# A nanobody on the strands and loops of a polyketide cyclase family protein

Let's begin with the surface our nanobody covers: a patch of beta strands, a loop that presents a leucine beside an aspartate, and a helical flank carrying charged side chains. It belongs to an Actinomycetota protein of the polyketide cyclase / dehydrase and lipid transport family.

Here is the target: MSTIQVADQTFVAAQPVRVGAAVAAPNRWRQWWPDLSLEVREDRAEQGIRWAVSGALTGTMEVWLEPALDGVILHYFLHAEPTGAFDSRKVLELNRIRRVAGKKMSFEIKGELEAGRKPGEPVG

And here is the starting binder: QVQLQESGGGLVQAGGSLRLSCAASGSTSSIVIMGWYRQAPGKEREFVATIFRDGIADYADSVKGRFTISRDNAKNTVYLQMNSLKPEDTAVYYCAVAAPRGGGGRGLDNYWGQGTQVTVSS

A model of the two together, with the target as the first chain:
């Protein structure tokens, strides 16, 4: 069981392939996780992506895309240890900070992909 | 299997309110997400709102601030409170849910209601 354990879900009314492409764009990762270095372990395209994480944390991070209704449920997971010493009394706050960062990524993608949808058009 | 029963549609004047309900029955213990969609004549079905089991909700921009989705997990029922209705809200409203596929398979199956007519007169 890791010190940082984030599991979160966000509905995105867009096709899985578009969501997968948005998450897998490397130029965006610094914006979402500026203190992490990410190495792709598996790019699953429309099913998501898995990374090894280093930098401020050491561990694994994943987006899993689960088709639902007219879009996908974007599942975000982070399992990691802080790199170096940390105050164990602040574990809940550390987890909250990482949950907020993951949710920011999810909402940014959601806003972009849903905003491009025309009235009456199937999700894209 | 999940069966959906919608109610609450009808005729209302612009500025008025309606509350839609959709009760799910059958294999409902693991419904992941519930939502409302609508289809106006000659248009494609469009997203209105969704809500997760934990109550996290989301809305189309065109209804944000006017419509509220909620769910009662004990009754497996989703609601759509529609306030400040406009003629542009006239449509058939569909309840939708996604639930785990039975038989041990992976993924979710989608279930759709038959729809309830909402007509907003000017």

Numbering runs sequentially along each chain, without an antibody scheme. Every structure is a model, and every binding effect is computed from such models rather than measured. We compare each variant with the reference, the best design so far.

## Phenylalanine 52 to tyrosine

If you change phenylalanine 52 to tyrosine, predicted binding goes down. The binder's Phe52, in CDR2, lies against target Gln9, Thr10, Phe11 and Ile73. Tyrosine keeps only Gln9 and Ile73, perhaps because accommodating its hydroxyl shifts the ring. We keep phenylalanine.

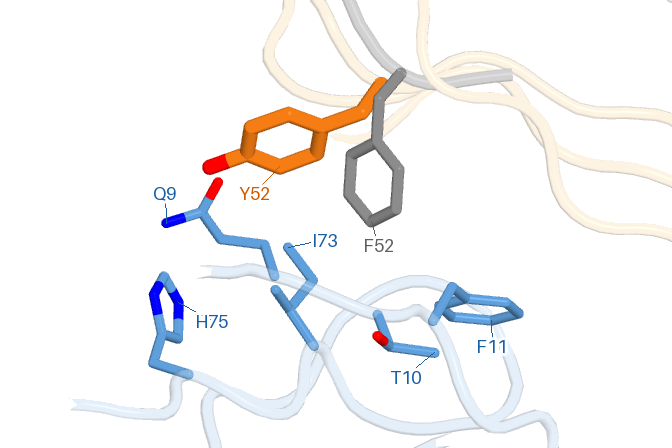
Phenylalanine 52 to tyrosine, with the old side chain gray, the new one orange, and target Gln9, Thr10, Phe11, Ile73 and His75 blue. Each close-up shows one of several predicted models, with close polar atoms joined by dashes; the description keeps to bonds found in a majority of the models.

## Isoleucine 56 to asparagine

The binder bearing isoleucine 56 to asparagine is predicted to stick better than the reference. This CDR2 isoleucine has no lasting contact, whereas asparagine hydrogen-bonds to the backbone of target Gln9. Nearby, binder Asp58 now touches target Phe11 and bonds to its backbone. Short polar side chains seem to suit this strand, and we carry Asn56 forward.

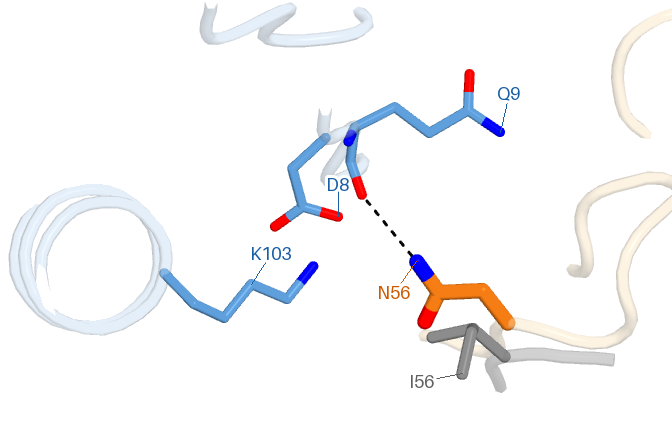
Isoleucine 56 to asparagine, with target Asp8, Gln9 and Lys103.

## Leucine 108 to phenylalanine

The leucine 108 to phenylalanine variant loses predicted affinity. In CDR3, Leu108 rests on target Glu66, and the ring reaches Ala68 and Ile73 as well. The added contacts don't explain the loss. Leucine stays.

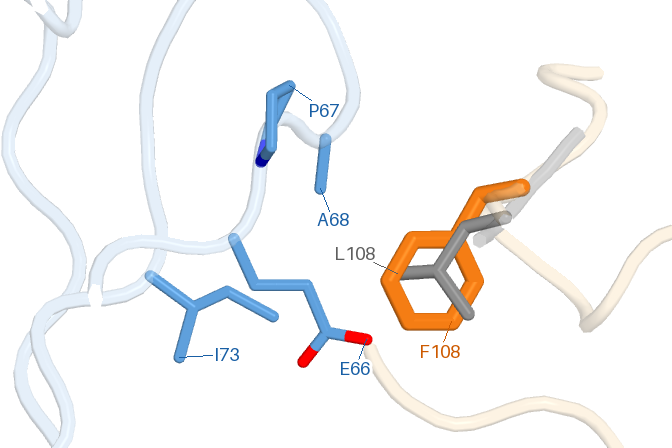
Leucine 108 to phenylalanine, with target Glu66, Pro67, Ala68 and Ile73.

## Isoleucine 33 to leucine, tyrosine 59 to phenylalanine

Looking at isoleucine 33 to leucine together with tyrosine 59 to phenylalanine, the computed verdict is favorable. In CDR1, Ile33 touches target Phe11 and Leu69; leucine, branching farther from the backbone, adds Ile73. In CDR2, Tyr59 only grazes target Lys110, and phenylalanine grazes Glu114 too. Binder Asp58 also gains contact with target Thr10.

Fuller hydrophobic packing is a plausible reason, but we cannot separate the two substitutions. Both enter the reference.

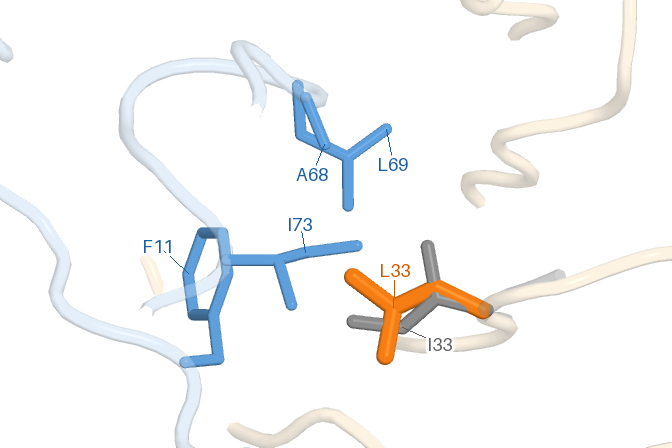
Isoleucine 33 to leucine, with target Phe11, Ala68, Leu69 and Ile73.

## Alanine 96 to glutamine, alanine 98 to phenylalanine

If you change alanine 96 to glutamine and alanine 98 to phenylalanine, predicted binding drops sharply. Both CDR3 alanines sit against target Leu69. The variant cannot be placed reliably on the target, so we have no new contacts to read. Possibly there is little room beside that leucine, though either substitution could be responsible. The alanines remain.

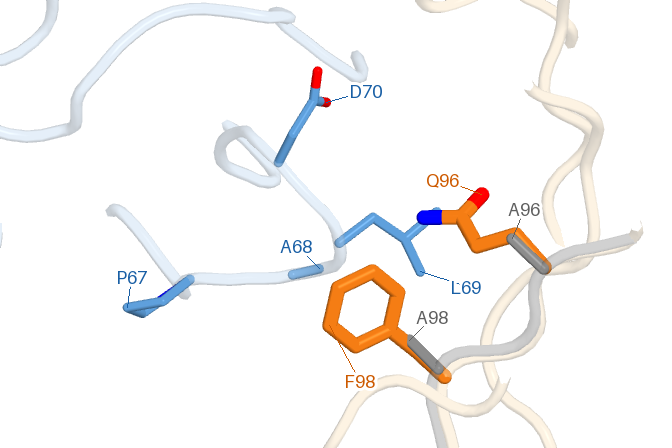
Alanine 96 to glutamine and alanine 98 to phenylalanine, laid onto the reference pose beside target Pro67, Ala68, Leu69 and Asp70.

## Leucine 108 to phenylalanine, alongside Leu33 and Phe59

The binder bearing leucine 108 to phenylalanine is predicted to stick worse than our updated reference. Again the contact spreads from target Glu66 to include Ala68 and Ile73, and again we keep leucine. In both backgrounds, touching more of the target fails to help.

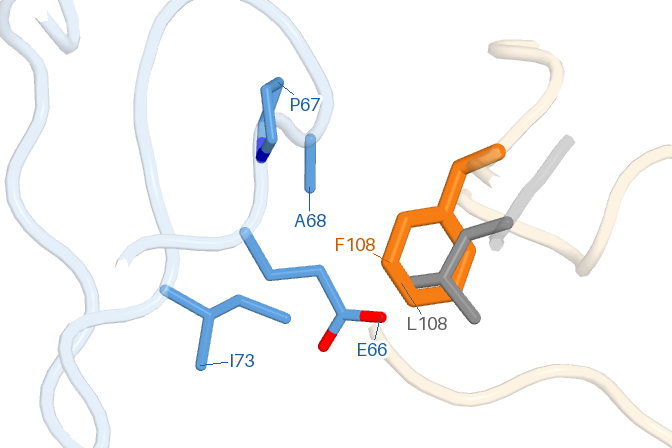
Leucine 108 to phenylalanine, near target Glu66, Ala68 and Ile73.

## Leucine 33 to histidine

The leucine 33 to histidine variant loses a great deal of predicted affinity. Binder Leu33 nestles among target Phe11, Leu69 and Ile73; with histidine, the binding arrangement becomes uncertain. Those greasy side chains offer a polar ring no good hydrogen-bond partner, which may be the trouble. We retain Leu33.

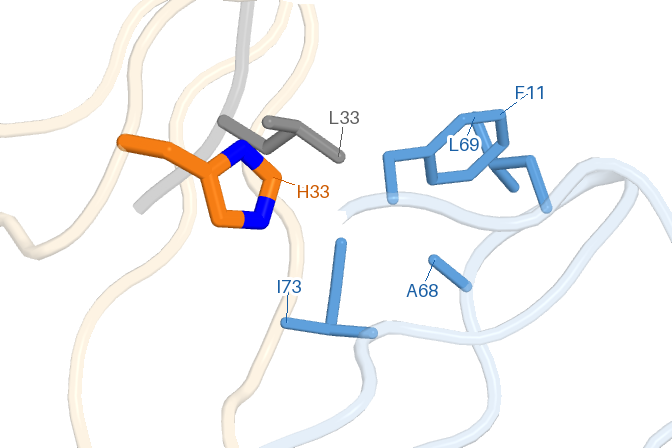
Leucine 33 to histidine, with target Phe11, Leu69 and Ile73.

## Leucine 33 to lysine, leucine 108 to tryptophan

Looking at leucine 33 to lysine with leucine 108 to tryptophan, the predicted verdict is strongly unfavorable. Lysine brings a charge to the position facing target Phe11, Leu69 and Ile73, while tryptophan adds bulk beside target Glu66. No trustworthy complex emerges. Burying a charge is usually costly, but both positions have already resisted a substitution, so we cannot assign blame. Both leucines stay.

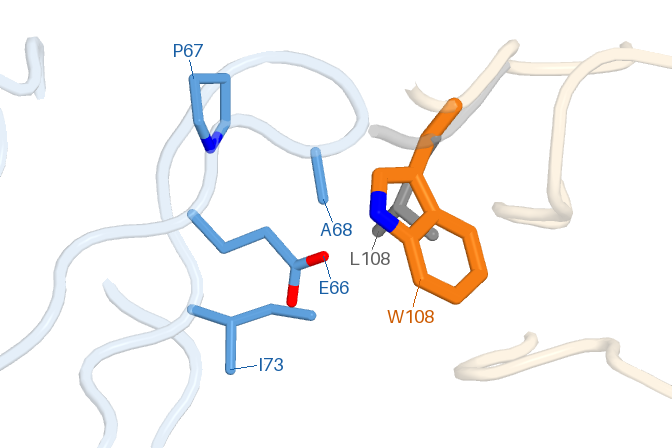
Leucine 108 to tryptophan, superimposed on the reference pose with target Glu66, Pro67, Ala68 and Ile73.

## Phenylalanine 59 to serine, alanine 96 to phenylalanine

If you change phenylalanine 59 to serine and alanine 96 to phenylalanine, computed binding falls steeply. Binder Phe59 merely brushes target Lys110 and Glu114, whereas binder Ala96 lies against target Leu69. The variant's placement is unresolved. Crowding at position 96 is a reasonable suspicion, although the serine could contribute. We adopt neither.

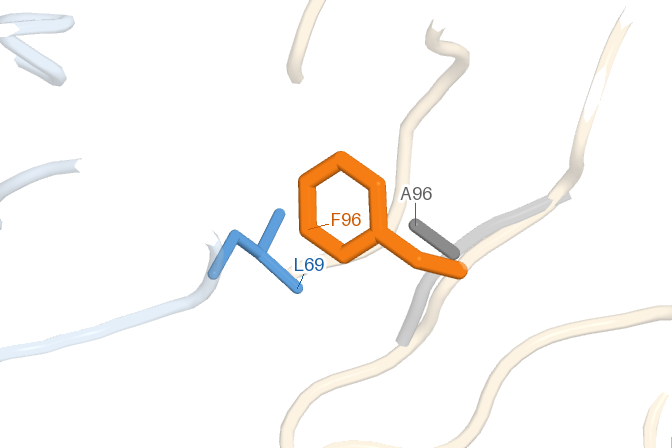
Alanine 96 to phenylalanine, laid onto the reference pose beside target Leu69.

## Phenylalanine 52 to isoleucine

The binder bearing phenylalanine 52 to isoleucine is expected to stick far worse than the reference. Isoleucine still meets target Gln9, Thr10 and Phe11, but both it and binder Leu33 are now out of contact with target Ile73. Binder Glu44 loses its contacts with target Gly120 and Pro122, and binder Asp58 approaches the like charge of target Glu114.

Being hydrophobic is apparently not enough here: the ring's reach may help seat the whole binder. Phe52 stays.

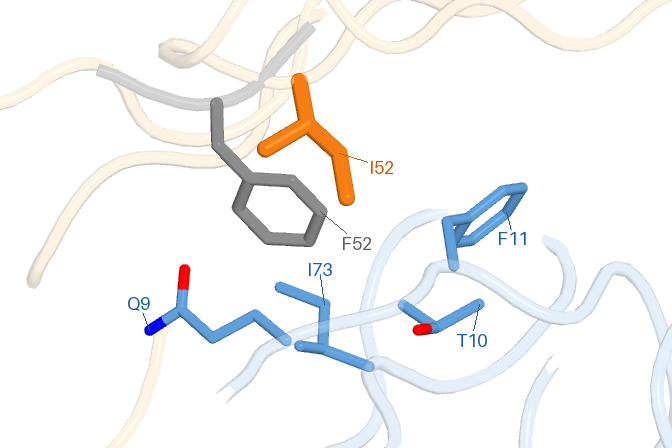
Phenylalanine 52 to isoleucine, with target Gln9, Thr10, Phe11 and Ile73.

## Phenylalanine 59 to tyrosine, alanine 96 to serine

The variant combining phenylalanine 59 to tyrosine and alanine 96 to serine loses predicted affinity. The restored tyrosine skims target Lys110 but no longer Glu114, and binder Asp58 loses target Thr10. Serine, like alanine, touches target Leu69, where a hydroxyl may be a poor match. Either substitution could matter, and the reference stands.

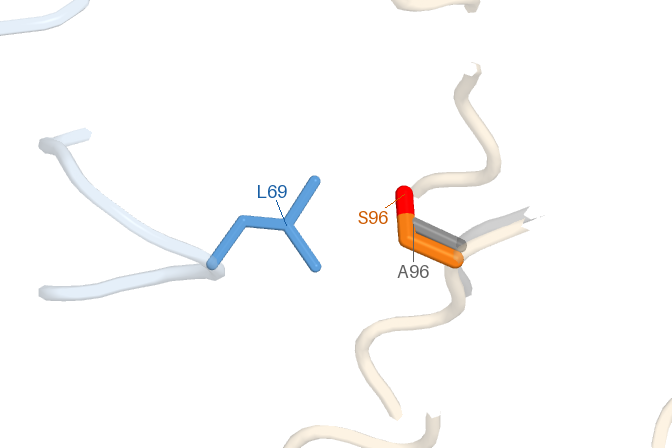
Alanine 96 to serine, with target Leu69.

## Aspartate 54 to asparagine, aspartate 58 to asparagine

Looking at aspartate 54 to asparagine with aspartate 58 to asparagine, the computed verdict is about neutral. Both lie in CDR2, where position 54 has no persistent contact either way. Asn58 gives up aspartate's packing and salt bridge with target Lys110, yet still touches Thr10 and Phe11 and bonds to the Phe11 backbone. Meanwhile, the backbone of binder Phe59 gains a hydrogen bond to target Lys110.

So the salt bridge may be dispensable, or the new bond may compensate. We keep the aspartates.

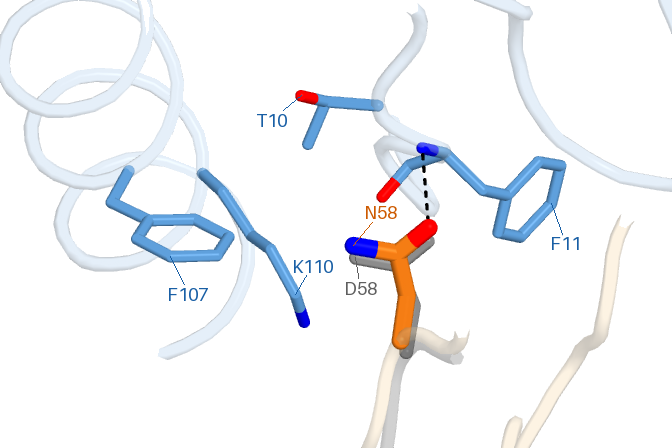
Aspartate 58 to asparagine, with target Thr10, Phe11, Phe107 and Lys110.

## Asparagine 110 to phenylalanine

If you change the binder's asparagine 110 to phenylalanine, predicted binding goes a long way down. This CDR3 asparagine touches target Leu69 and hydrogen-bonds to its backbone. A phenyl ring is bulkier and cannot make that bond, which may explain why no dependable arrangement appears. We leave this variant behind.

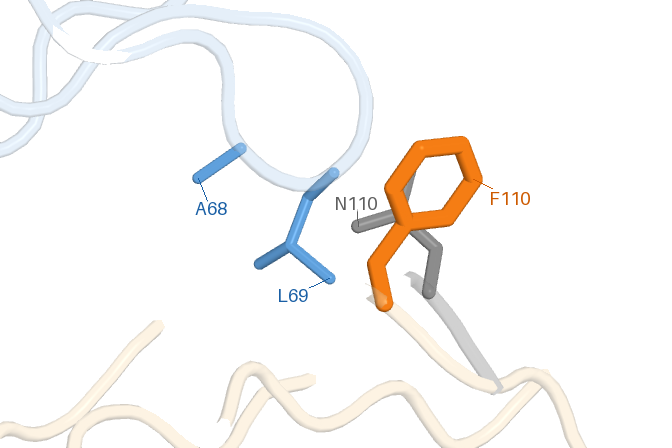
Asparagine 110 to phenylalanine, with target Ala68 and Leu69.

## Proline 100 to lysine, asparagine 110 to aspartate

The binder bearing proline 100 to lysine and asparagine 110 to aspartate is predicted to stick better than the reference. Position 100, in CDR3, makes no regular contact before or after. Asp110 preserves the packing and backbone bond with target Leu69 and adds Ala68.

Now notice the binder's framework. Arg45 gains a salt bridge to target Asp70, and Trp112 settles against that same aspartate, while Tyr37 loses its hydrogen bond to it. Binder Glu44 lets go of target Gly120 and Pro122. The exchange appears worthwhile, though neither substitution can claim it alone. Both go forward.

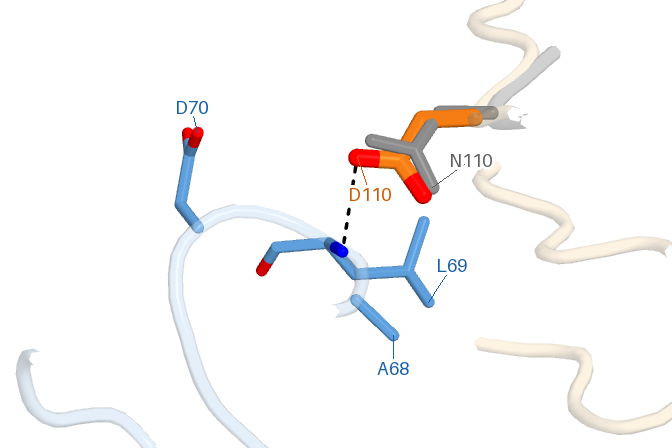
Asparagine 110 to aspartate, with target Ala68, Leu69 and Asp70.

## Aspartate 110 to glutamate

The aspartate 110 to glutamate variant loses predicted affinity. Glutamate gives up target Ala68 and the backbone bond to Leu69, which it now hardly meets. Binder Arg45 and Trp112 also lose target Asp70. Since the charge is unchanged, the extra methylene probably spoils the geometry. We keep aspartate.

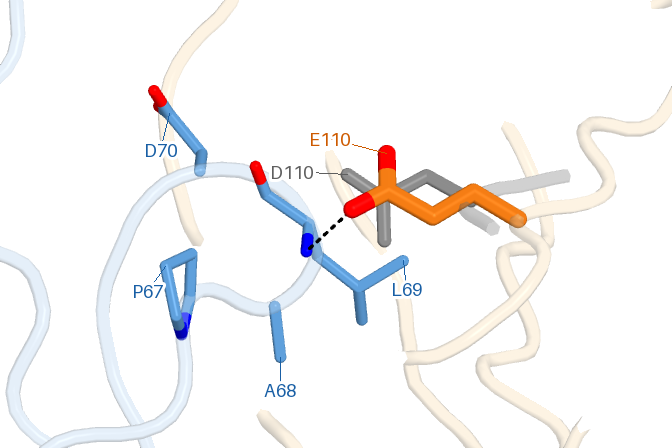
Aspartate 110 to glutamate, with target Pro67, Ala68, Leu69 and Asp70.

## What this target wants

The best design overall carries Leu33, Asn56, Phe59, Lys100 and Asp110. Its interface is modelled with confidence, and it is predicted to bind far better than the start.

Here is its sequence: QVQLQESGGGLVQAGGSLRLSCAASGSTSSIVLMGWYRQAPGKEREFVATIFRDGNADFADSVKGRFTISRDNAKNTVYLQMNSLKPEDTAVYYCAVAAKRGGGGRGLDDYWGQGTQVTVSS

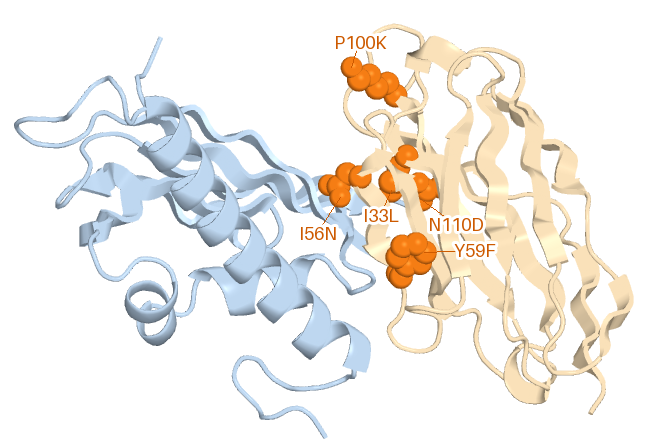
The final complex, with the target pale blue, the binder pale orange, and side chains that differ from the start as orange spheres.

The predictions favor a closely fitted hydrophobic center over target Phe11, Leu69 and Ile73. On the binder, that means phenylalanine at 52, an aliphatic residue such as leucine at 33, and probably small side chains at 96 and 98, which change only in paired substitutions.

Around that center, they favor short polar side chains that bond to the target's backbone: asparagine at 56 for Gln9, aspartate or asparagine at 58 for Phe11, and aspartate or asparagine at 110 for Leu69. The framework takes part too, with Phe47 on target Phe11, and Tyr37, Arg45 and Trp112 around target Asp70.

They disfavor histidine, and probably a charge, at binder position 33, tyrosine or isoleucine at 52, an aromatic ring at 108, and longer or bulkier side chains at 110. On this modelled surface, fit appears to matter more than added bulk.